Editing a nanobody against a Sulfurimonas DUF309 protein

The target, a DUF309 domain-containing protein from Sulfurimonas: MSEHKKQLDSFIENLKNKNFYDAHEDIELLWFKRRFEDSDEIKLLKGFINASVSFELYKKGKVEASKKVWQTYLKYRELIHKIDSPHLYMYNLIIEEIQSIKEAQDKIG

The starting binder, a 123-residue nanobody: QVQLQESGGGLVQAGGSLRLSCTTSGRDFRIIDVSWFRQAPGEEREFVGAIRWRGDVTDYADSVKGRFTISRDNAKNTFYLQMNSLKTEDTAVYYCAAEVIGLEGAFDFYDYWGQGTQVTVSS

Co-folded model of the target and the binder:
């Protein structure tokens, strides 16, 4: 199976386990080799990096920095509506998981 | 804030070697890669190569593969561009740049740039 799908699976698993540092590494590896493509899909991957970094910052008590990075994720997330990809199903699952994590954080804090 | 400073440029004869340095100050967590670009007079800026902040993965433009190597010195927050088998076409100002997570605004690449260091390769 494609390396792309394997990295997305790992990202989702790490998000669910709250391993946010490892999660951002999964997407960075996927994004790094393709970062110069003029592609909304690759830009969305950078958005996912921002989401996981936001969660790691929150976990470390850096709430204001976390909020700033979250706003950047929200800007990139809007690209989901422009993407035609065989991975679209996975991206929507990721967005749902990210939203669930954010809601849990907001409820506590 | 991330600050970048290049050094090590100079004049070298074709076929020779030169090592450039890029010293970074900043938060390791927020920087995702450090990259080298170059620009010759009247030309657009050209990607040369990149290394993940962690130092584990590199990427190179086809024009420099096998001749240039990027590495990191973990102890000094310094990245190196080792340039071997230099050609006159490698003459340019070389810049290091950093991609950083969480900046607002455009979807542009590389948020922080050094001042540049001149490399001149004579025939």
């Amino acid at each position: 199976m494609s390396e792309h799908k394997k990295q997305l699976d790992s990202f989702i698993e790490n998000l669910k386990n709250k391993n946010f540092y490892d999660a951002h590494e999964d997407i960075e590896l996927l994004w790094f080799k393709r970062r110069f493509e003029d592609s909304d899909e690759i830009k969305l991957l950078k958005g996912f990096i921002n989401a996981s970094v936001s969660f790691e910052l929150y976990k470390k008590g850096k709430v204001e920095a976390s909020k700033k990075v979250w706003q950047t994720y929200l800007k990139y997330r809007e690209l989901i509506h422009k993407i035609d990809s065989p991975h679209l199903y996975m991206y929507n699952l990721i967005i749902e998981e990210i939203q669930s994590i954010k809601e849990a954080q907001d409820k506590i804090g | 804030q991330v600050q970048l400073q290049e050094s090590g440029g100079g004049l070298v004869q074709a076929g020779g070697s030169l090592r450039l340095s890029c010293t970074t100050s900043g938060r390791d967590f927020r920087i995702i890669d450090v990259s080298w670009f170059r620009q010759a007079p009247g030309e657009e800026r050209e990607f040369v190569g990149a290394i993940r902040w962690r130092g584990d993965v590199t990427d190179y433009a086809d024009s420099v593969k096998g001749r240039f190597t990027i590495s990191r010195d973990n102890a000094k927050n310094t990245f190196y561009l080792q340039m071997n088998s230099l050609k006159t076409e490698d003459t340019a100002v070389y810049y290091c740049a950093a991609e950083v997570i969480g900046l607002e605004g455009a979807f542009d690449f590389y948020d922080y740039w050094g001042q540049g260091t001149q490399v001149t390769v004579s025939s």

The site is helical and mixes exposed aromatics with charged side chains. Binder D33, A50, R52 and V57 gather around target F32, while binder F47 and F109 meet target F36. In CDR3, I101 rests on target I49, N50 and V53. Salt bridges join binder R52 to target E25 and E28, binder R54 to target E25, and binder D59 to target R35.

Numbering is sequential along each chain, not an antibody scheme, and all edits are in the binder. Every structure and binding verdict here is a prediction from modelling, not a measurement.

The first mutant has A to D at position 50 and E to W at position 99. It is predicted to bind far more weakly than the start, which remains the working design. A50 in CDR2 sits against target F32, and E99 in CDR3 grazes target W31. The mutant has no reliable pose, but a charge beside that phenylalanine or an oversized indole could be responsible.

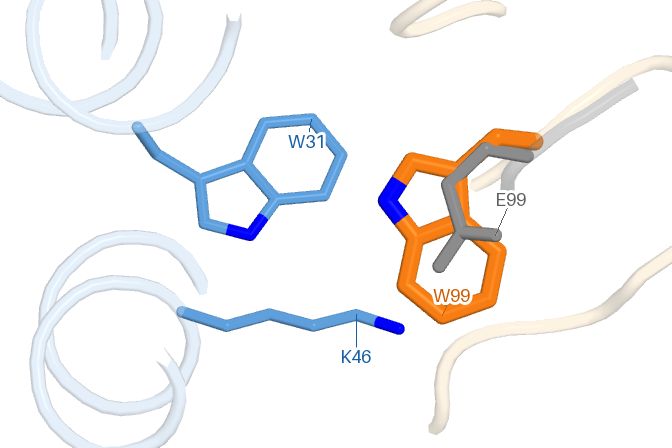
E to W at position 99, overlaid on the earlier pose near target W31 and K46, with the old side chain gray, the new one orange and target residues blue. Only one of the repeated predictions is pictured each time, with dashes for its possible hydrogen bonds; a bond that most other predictions lack is treated as absent in the text.

Against the target, I to Y at position 32 with A to K at position 106 makes for a much worse predicted binder. I32 in CDR1 lies against target E28 and W31, whereas binder A106 has no lasting contact. Tyrosine may be too bulky there, though the new placement is too uncertain to tell.

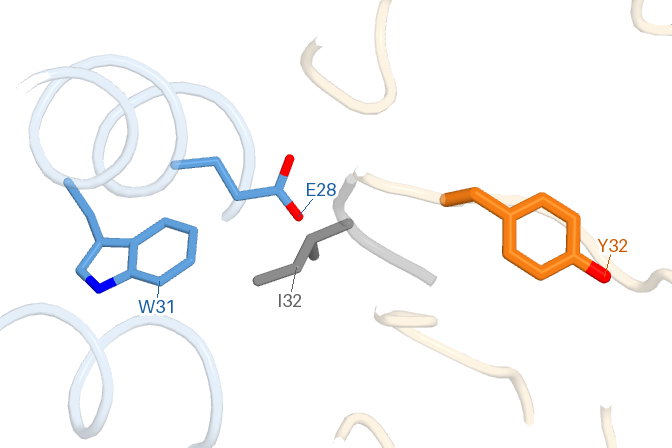
I to Y at position 32, overlaid on the earlier pose beside target E28 and W31.

The mutant with D to R at position 33 and T to I at position 58 looks far worse than the working design in the model. Binder D33 touches target F32, and binder T58 only brushes target F32 and K33. No convincing complex emerges. Reversing a charge near target K33 and R35 might cause repulsion.

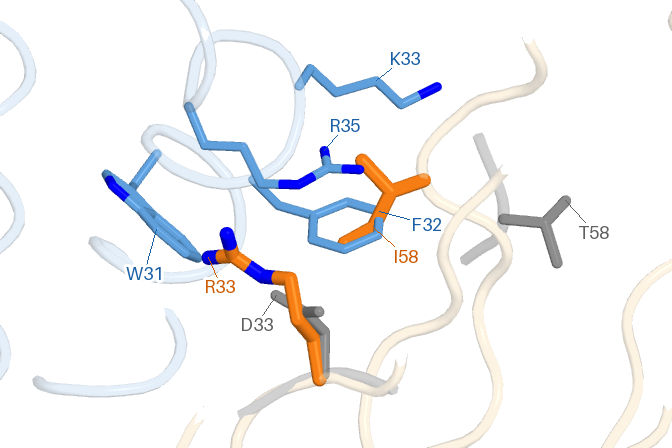
D to R at position 33 and T to I at position 58, overlaid on the earlier pose near target F32, K33 and R35.

For R to Y at position 52 with V to F at position 57, the predicted change in binding is a large decrease. Both CDR2 residues originally touch target F32. The new contacts are unresolved, but tyrosine cannot keep arginine's salt bridges to target E25 and E28, and the added rings may crowd each other.

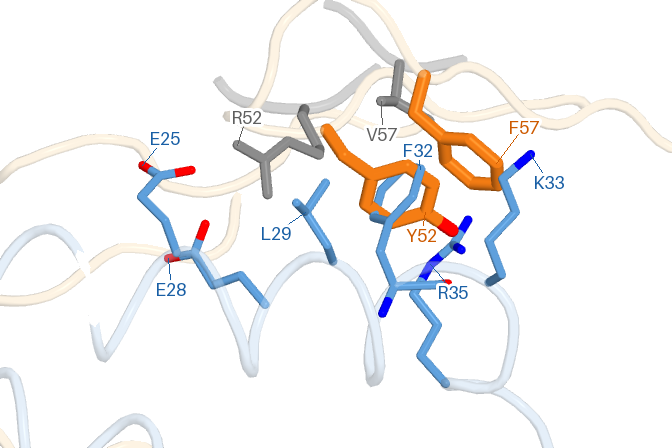
R to Y at position 52 and V to F at position 57, overlaid on the earlier pose near target E25, E28 and F32.

If the binder takes I to L at position 51, I to L at position 101 and L to F at position 103, its complex is expected to form far less readily. Of these, only I101 is well engaged, on the patch around target I49. Its branching may matter, but without a trustworthy pose the contacts don't explain the loss.

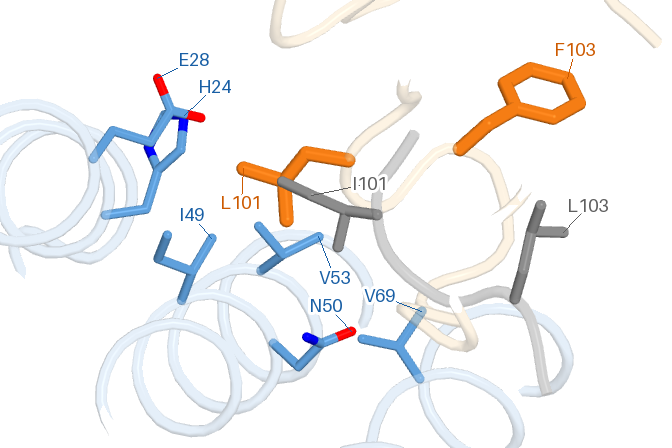
I to L at position 101 and L to F at position 103, overlaid on the earlier pose near target I49, N50 and V53.

Next come R to W at position 30 and R to M at position 52. This mutant is predicted to bind more strongly and becomes the working design. Binder R30 has no stable partner, but W30 lies against target Y21, H24, V53 and E56 and hydrogen bonds to that histidine, while binder F29 lets go of target V53, E56 and L57. Binder M52 gives up the salt bridges and fits against target E28, L29 and F32. The added tryptophan surface and a flexible nonpolar chain could both help, and their effects can't be separated.

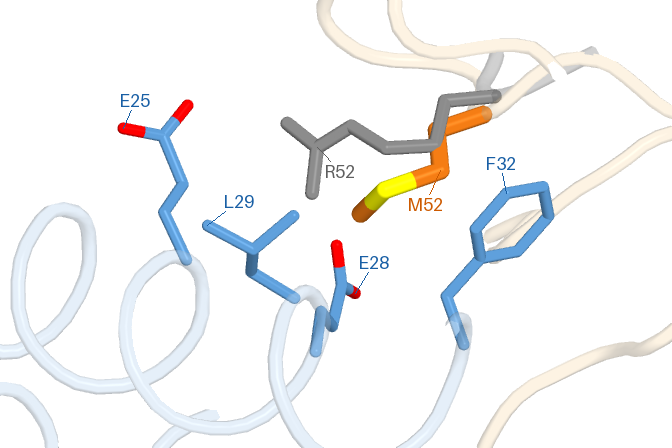
R to M at position 52, with target E25, E28, L29 and F32.

Pairing V to S at position 57 with F to S at position 107 makes for a better predicted binder, and both edits carry forward. Binder S57 still touches target F32. In CDR3, F107 has no regular contact, whereas S107 makes a backbone hydrogen bond to target Y76. Shedding an idle ring may let the loop settle closer, outweighing losses that include the bridge from binder R54 to target E25.

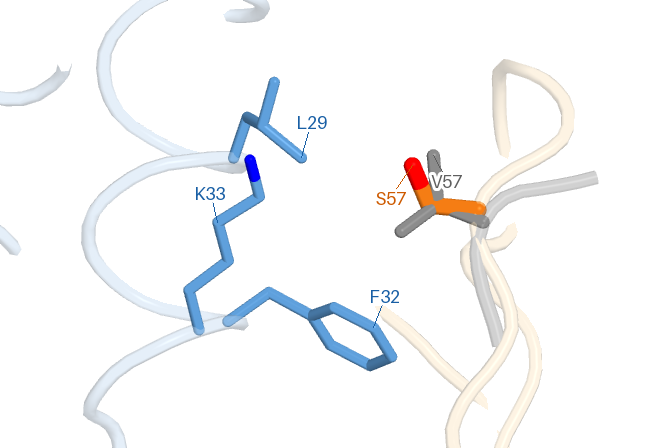
V to S at position 57, with target L29, F32 and K33.

With D to A at position 33 and E to G at position 104, the modelled binder looks much worse than the working design. D33 meets target F32, while binder E104 skims target K75. The mutant can't be placed with confidence. Removing acids may weaken attraction to the site's basic residues, and glycine may loosen CDR3.

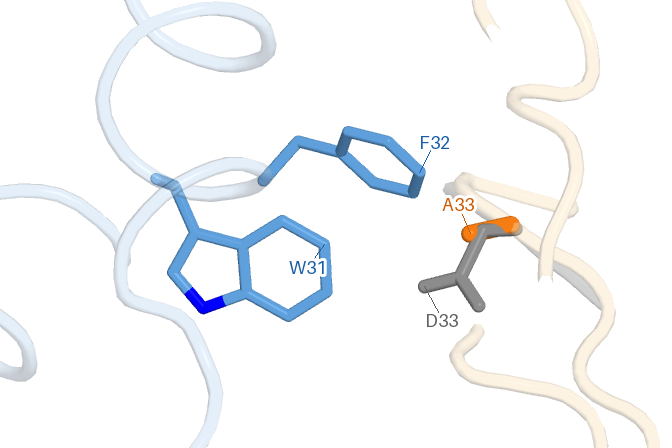
D to A at position 33, with target W31 and F32.

For A to I at position 50, I to R at position 101 and D to S at position 108, computed binding drops sharply. No dependable pose results. Isoleucine may overfill the space beside target F32, and arginine brings charge to the largely nonpolar patch at target I49 and V53. Binder D108 has only a glancing contact with target K46 to lose.

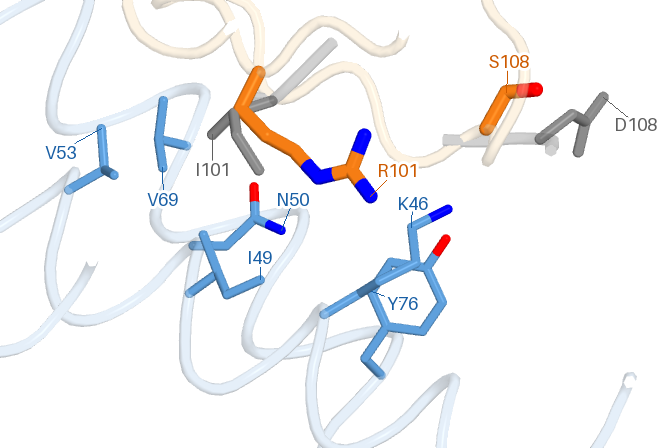
I to R at position 101 and D to S at position 108, overlaid on the earlier pose near target K46, I49 and V53.

Given I to Y at position 32, A to I at position 50 and D to E at position 108, the complex is predicted to form much less readily. Binder I32 and A50 already rest on target W31 and F32 respectively, so enlarging them could push the surfaces apart. The mutant's own geometry is uncertain.

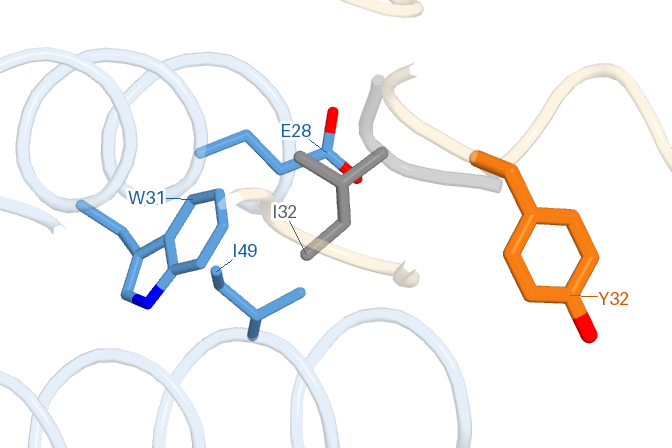
I to Y at position 32, overlaid on the earlier pose near target E28, W31 and I49.

Another mutant combines A to D at position 50, E to F at position 99 and F to Y at position 109. It is predicted to bind far more weakly, with no settled pose. In the working design, E99 touches target W31 and forms a salt bridge with target K46, which phenylalanine cannot do. Binder F109 nestles among target W31, R35 and F36, where a hydroxyl may fit poorly, and aspartate beside target F32 is again suspect.

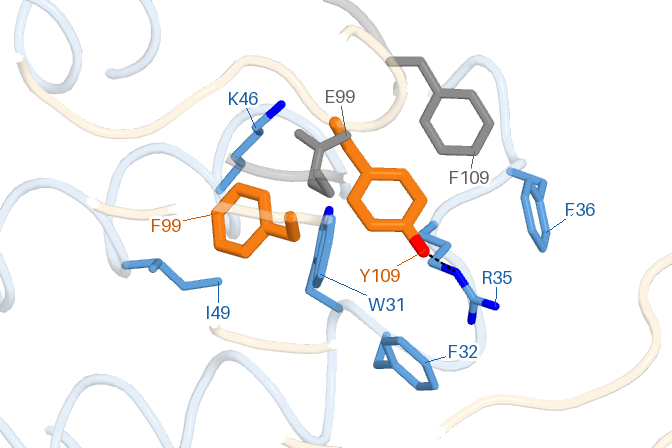
F to Y at position 109 and E to F at position 99, with target W31, R35, F36 and K46.

Against the target, D to L at position 33 with D to E at position 108 makes for a far worse modelled binder. L33 adds target W31 to its contact with target F32, and binder E108 gains a backbone hydrogen bond to target K46. However, binder M52 leaves target L29, and binder R54 trades its bonds to target H24 and E28 for a hydrogen bond to target Y21. The local gains may come at CDR2's expense.

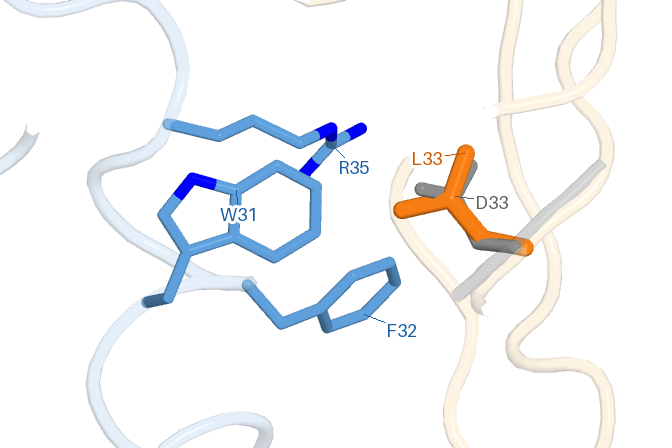
D to L at position 33, with target W31, F32 and R35.

The mutant with D to V at position 33 and E to D at position 104 looks worse than the working design in the prediction. V33 also reaches target W31, and the shortened acid brushes target K68 instead of K75. Binder R54 again loses its bonds to target H24 and E28, and binder F109 leaves target R35, which may outweigh the extra packing.

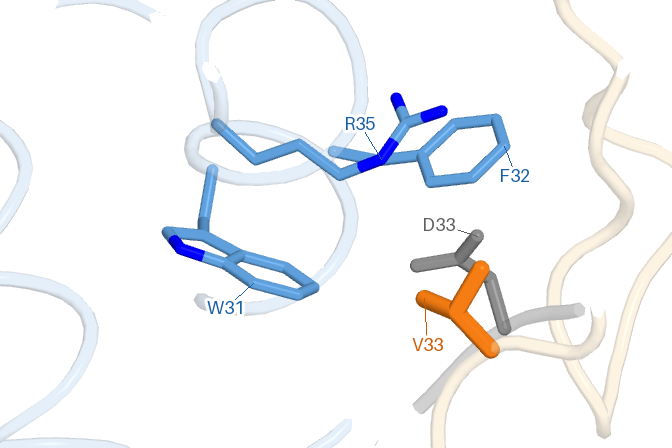
D to V at position 33, with target W31, F32 and R35.

For I to L at position 32 with R to Y at position 54, predicted binding falls steeply. L32 keeps the old contacts and adds target I49. Binder Y54 stays on target Y21 but loses arginine's hydrogen bond to target H24 and salt bridge to target E28. The pose shifts, and binder I101 comes off target I49. A new bridge from binder D108 to target K75 apparently doesn't compensate.

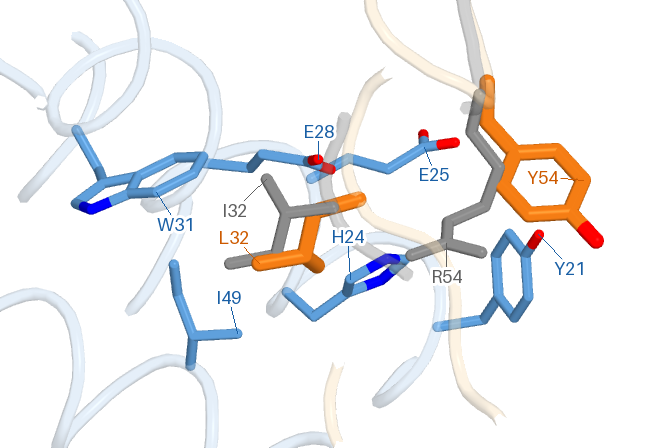
R to Y at position 54 and I to L at position 32, with target Y21, H24, E28 and I49.

If the binder takes W to Y at position 53, G to S at position 55 and A to P at position 106, its complex is expected to form more readily. All three join the working design. Neither CDR2 position holds a target contact before or after, but binder P106 rests on target K75 and Y76, where alanine has no steady partner. Proline may also stiffen CDR3, although indirect help from the other edits can't be excluded.

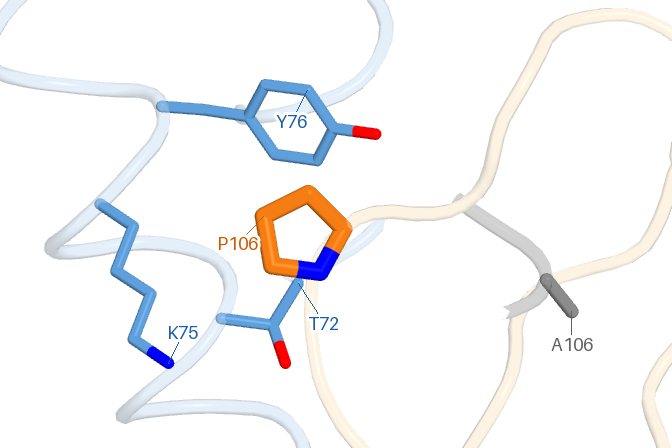
A to P at position 106, with the old binder overlaid on the new pose near target T72, K75 and Y76.

Now take L to N at position 103 and Y to A at position 110. This mutant is predicted to bind far more weakly. L103 only grazes target K68 and V69, but binder Y110 lies against target R35 and hydrogen bonds to it. Neither replacement holds a contact, and binder F109 also leaves that arginine. Losing this aromatic cover plausibly costs more than a new bridge from binder D33 to target R35 returns.

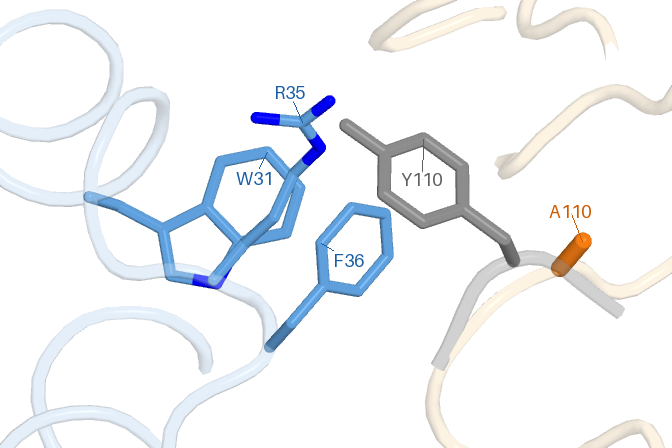
Y to A at position 110, with target W31, R35 and F36.

Combining M to K at position 52 with R to H at position 54 makes for a much worse predicted binder, so neither is kept. K52 gains a salt bridge to target E28 but loses target L29. Binder H54 hydrogen bonds to target Y21, without arginine's links to target H24 and E28. Moving the positive charge to position 52 seems a poor substitute for the methionine and arginine pair.

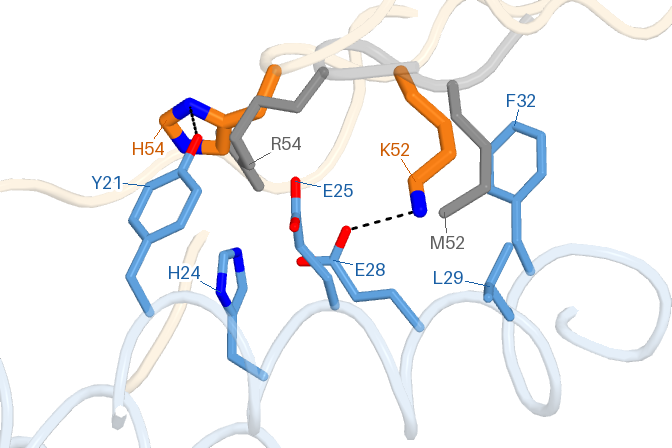
M to K at position 52 and R to H at position 54, with target Y21, H24, E28 and L29.

The best design overall carries W30, M52, Y53, S55, S57, P106 and S107. It is predicted to bind far better than the start, with moderate confidence in the modelled interface.

Its sequence: QVQLQESGGGLVQAGGSLRLSCTTSGRDFWIIDVSWFRQAPGEEREFVGAIMYRSDSTDYADSVKGRFTISRDNAKNTFYLQMNSLKTEDTAVYYCAAEVIGLEGPSDFYDYWGQGTQVTVSS

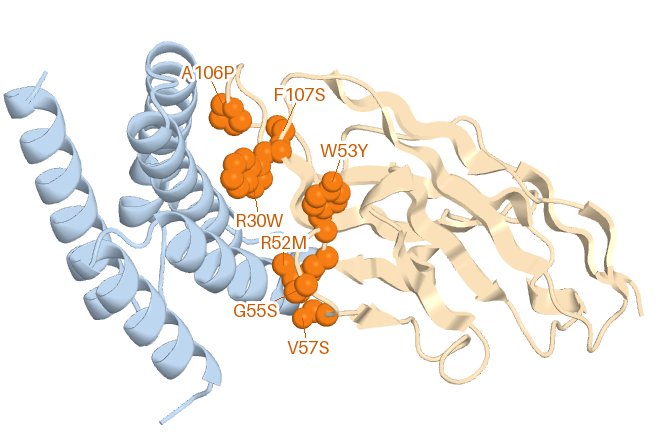
The whole final complex, with the target pale blue, the binder pale orange and side chains that differ from the start as orange spheres.

The predictions favor a close fit around target W31, F32 and F36. On the binder, that means aliphatic I32, small A50, flexible nonpolar M52 and aromatic F47 and F109. They also favor keeping binder D33, since every mutant replacing it fares worse, though always alongside another edit. Nearby, they favor a large aromatic at binder position 30 against target Y21 and H24, and isoleucine at position 101 against target I49.

The favored charges have specific partners: binder R54 with target E28, binder D59 with target R35, binder E99 with target K46, and binder E104 with target K68. In CDR3, Y110 supplies a ring and a hydrogen bond for target R35, compact P106 meets target K75 and Y76, and small polar S107 ends up hydrogen bonded to target K46.

The predictions argue against bulk or charge at binder position 50, tyrosine at 32, charge at 101, aromatics at 99, and giving up R54 or Y110. Because every mutant combines edits, these preferences are inferences, but they suggest checking any new contact against what it displaces elsewhere.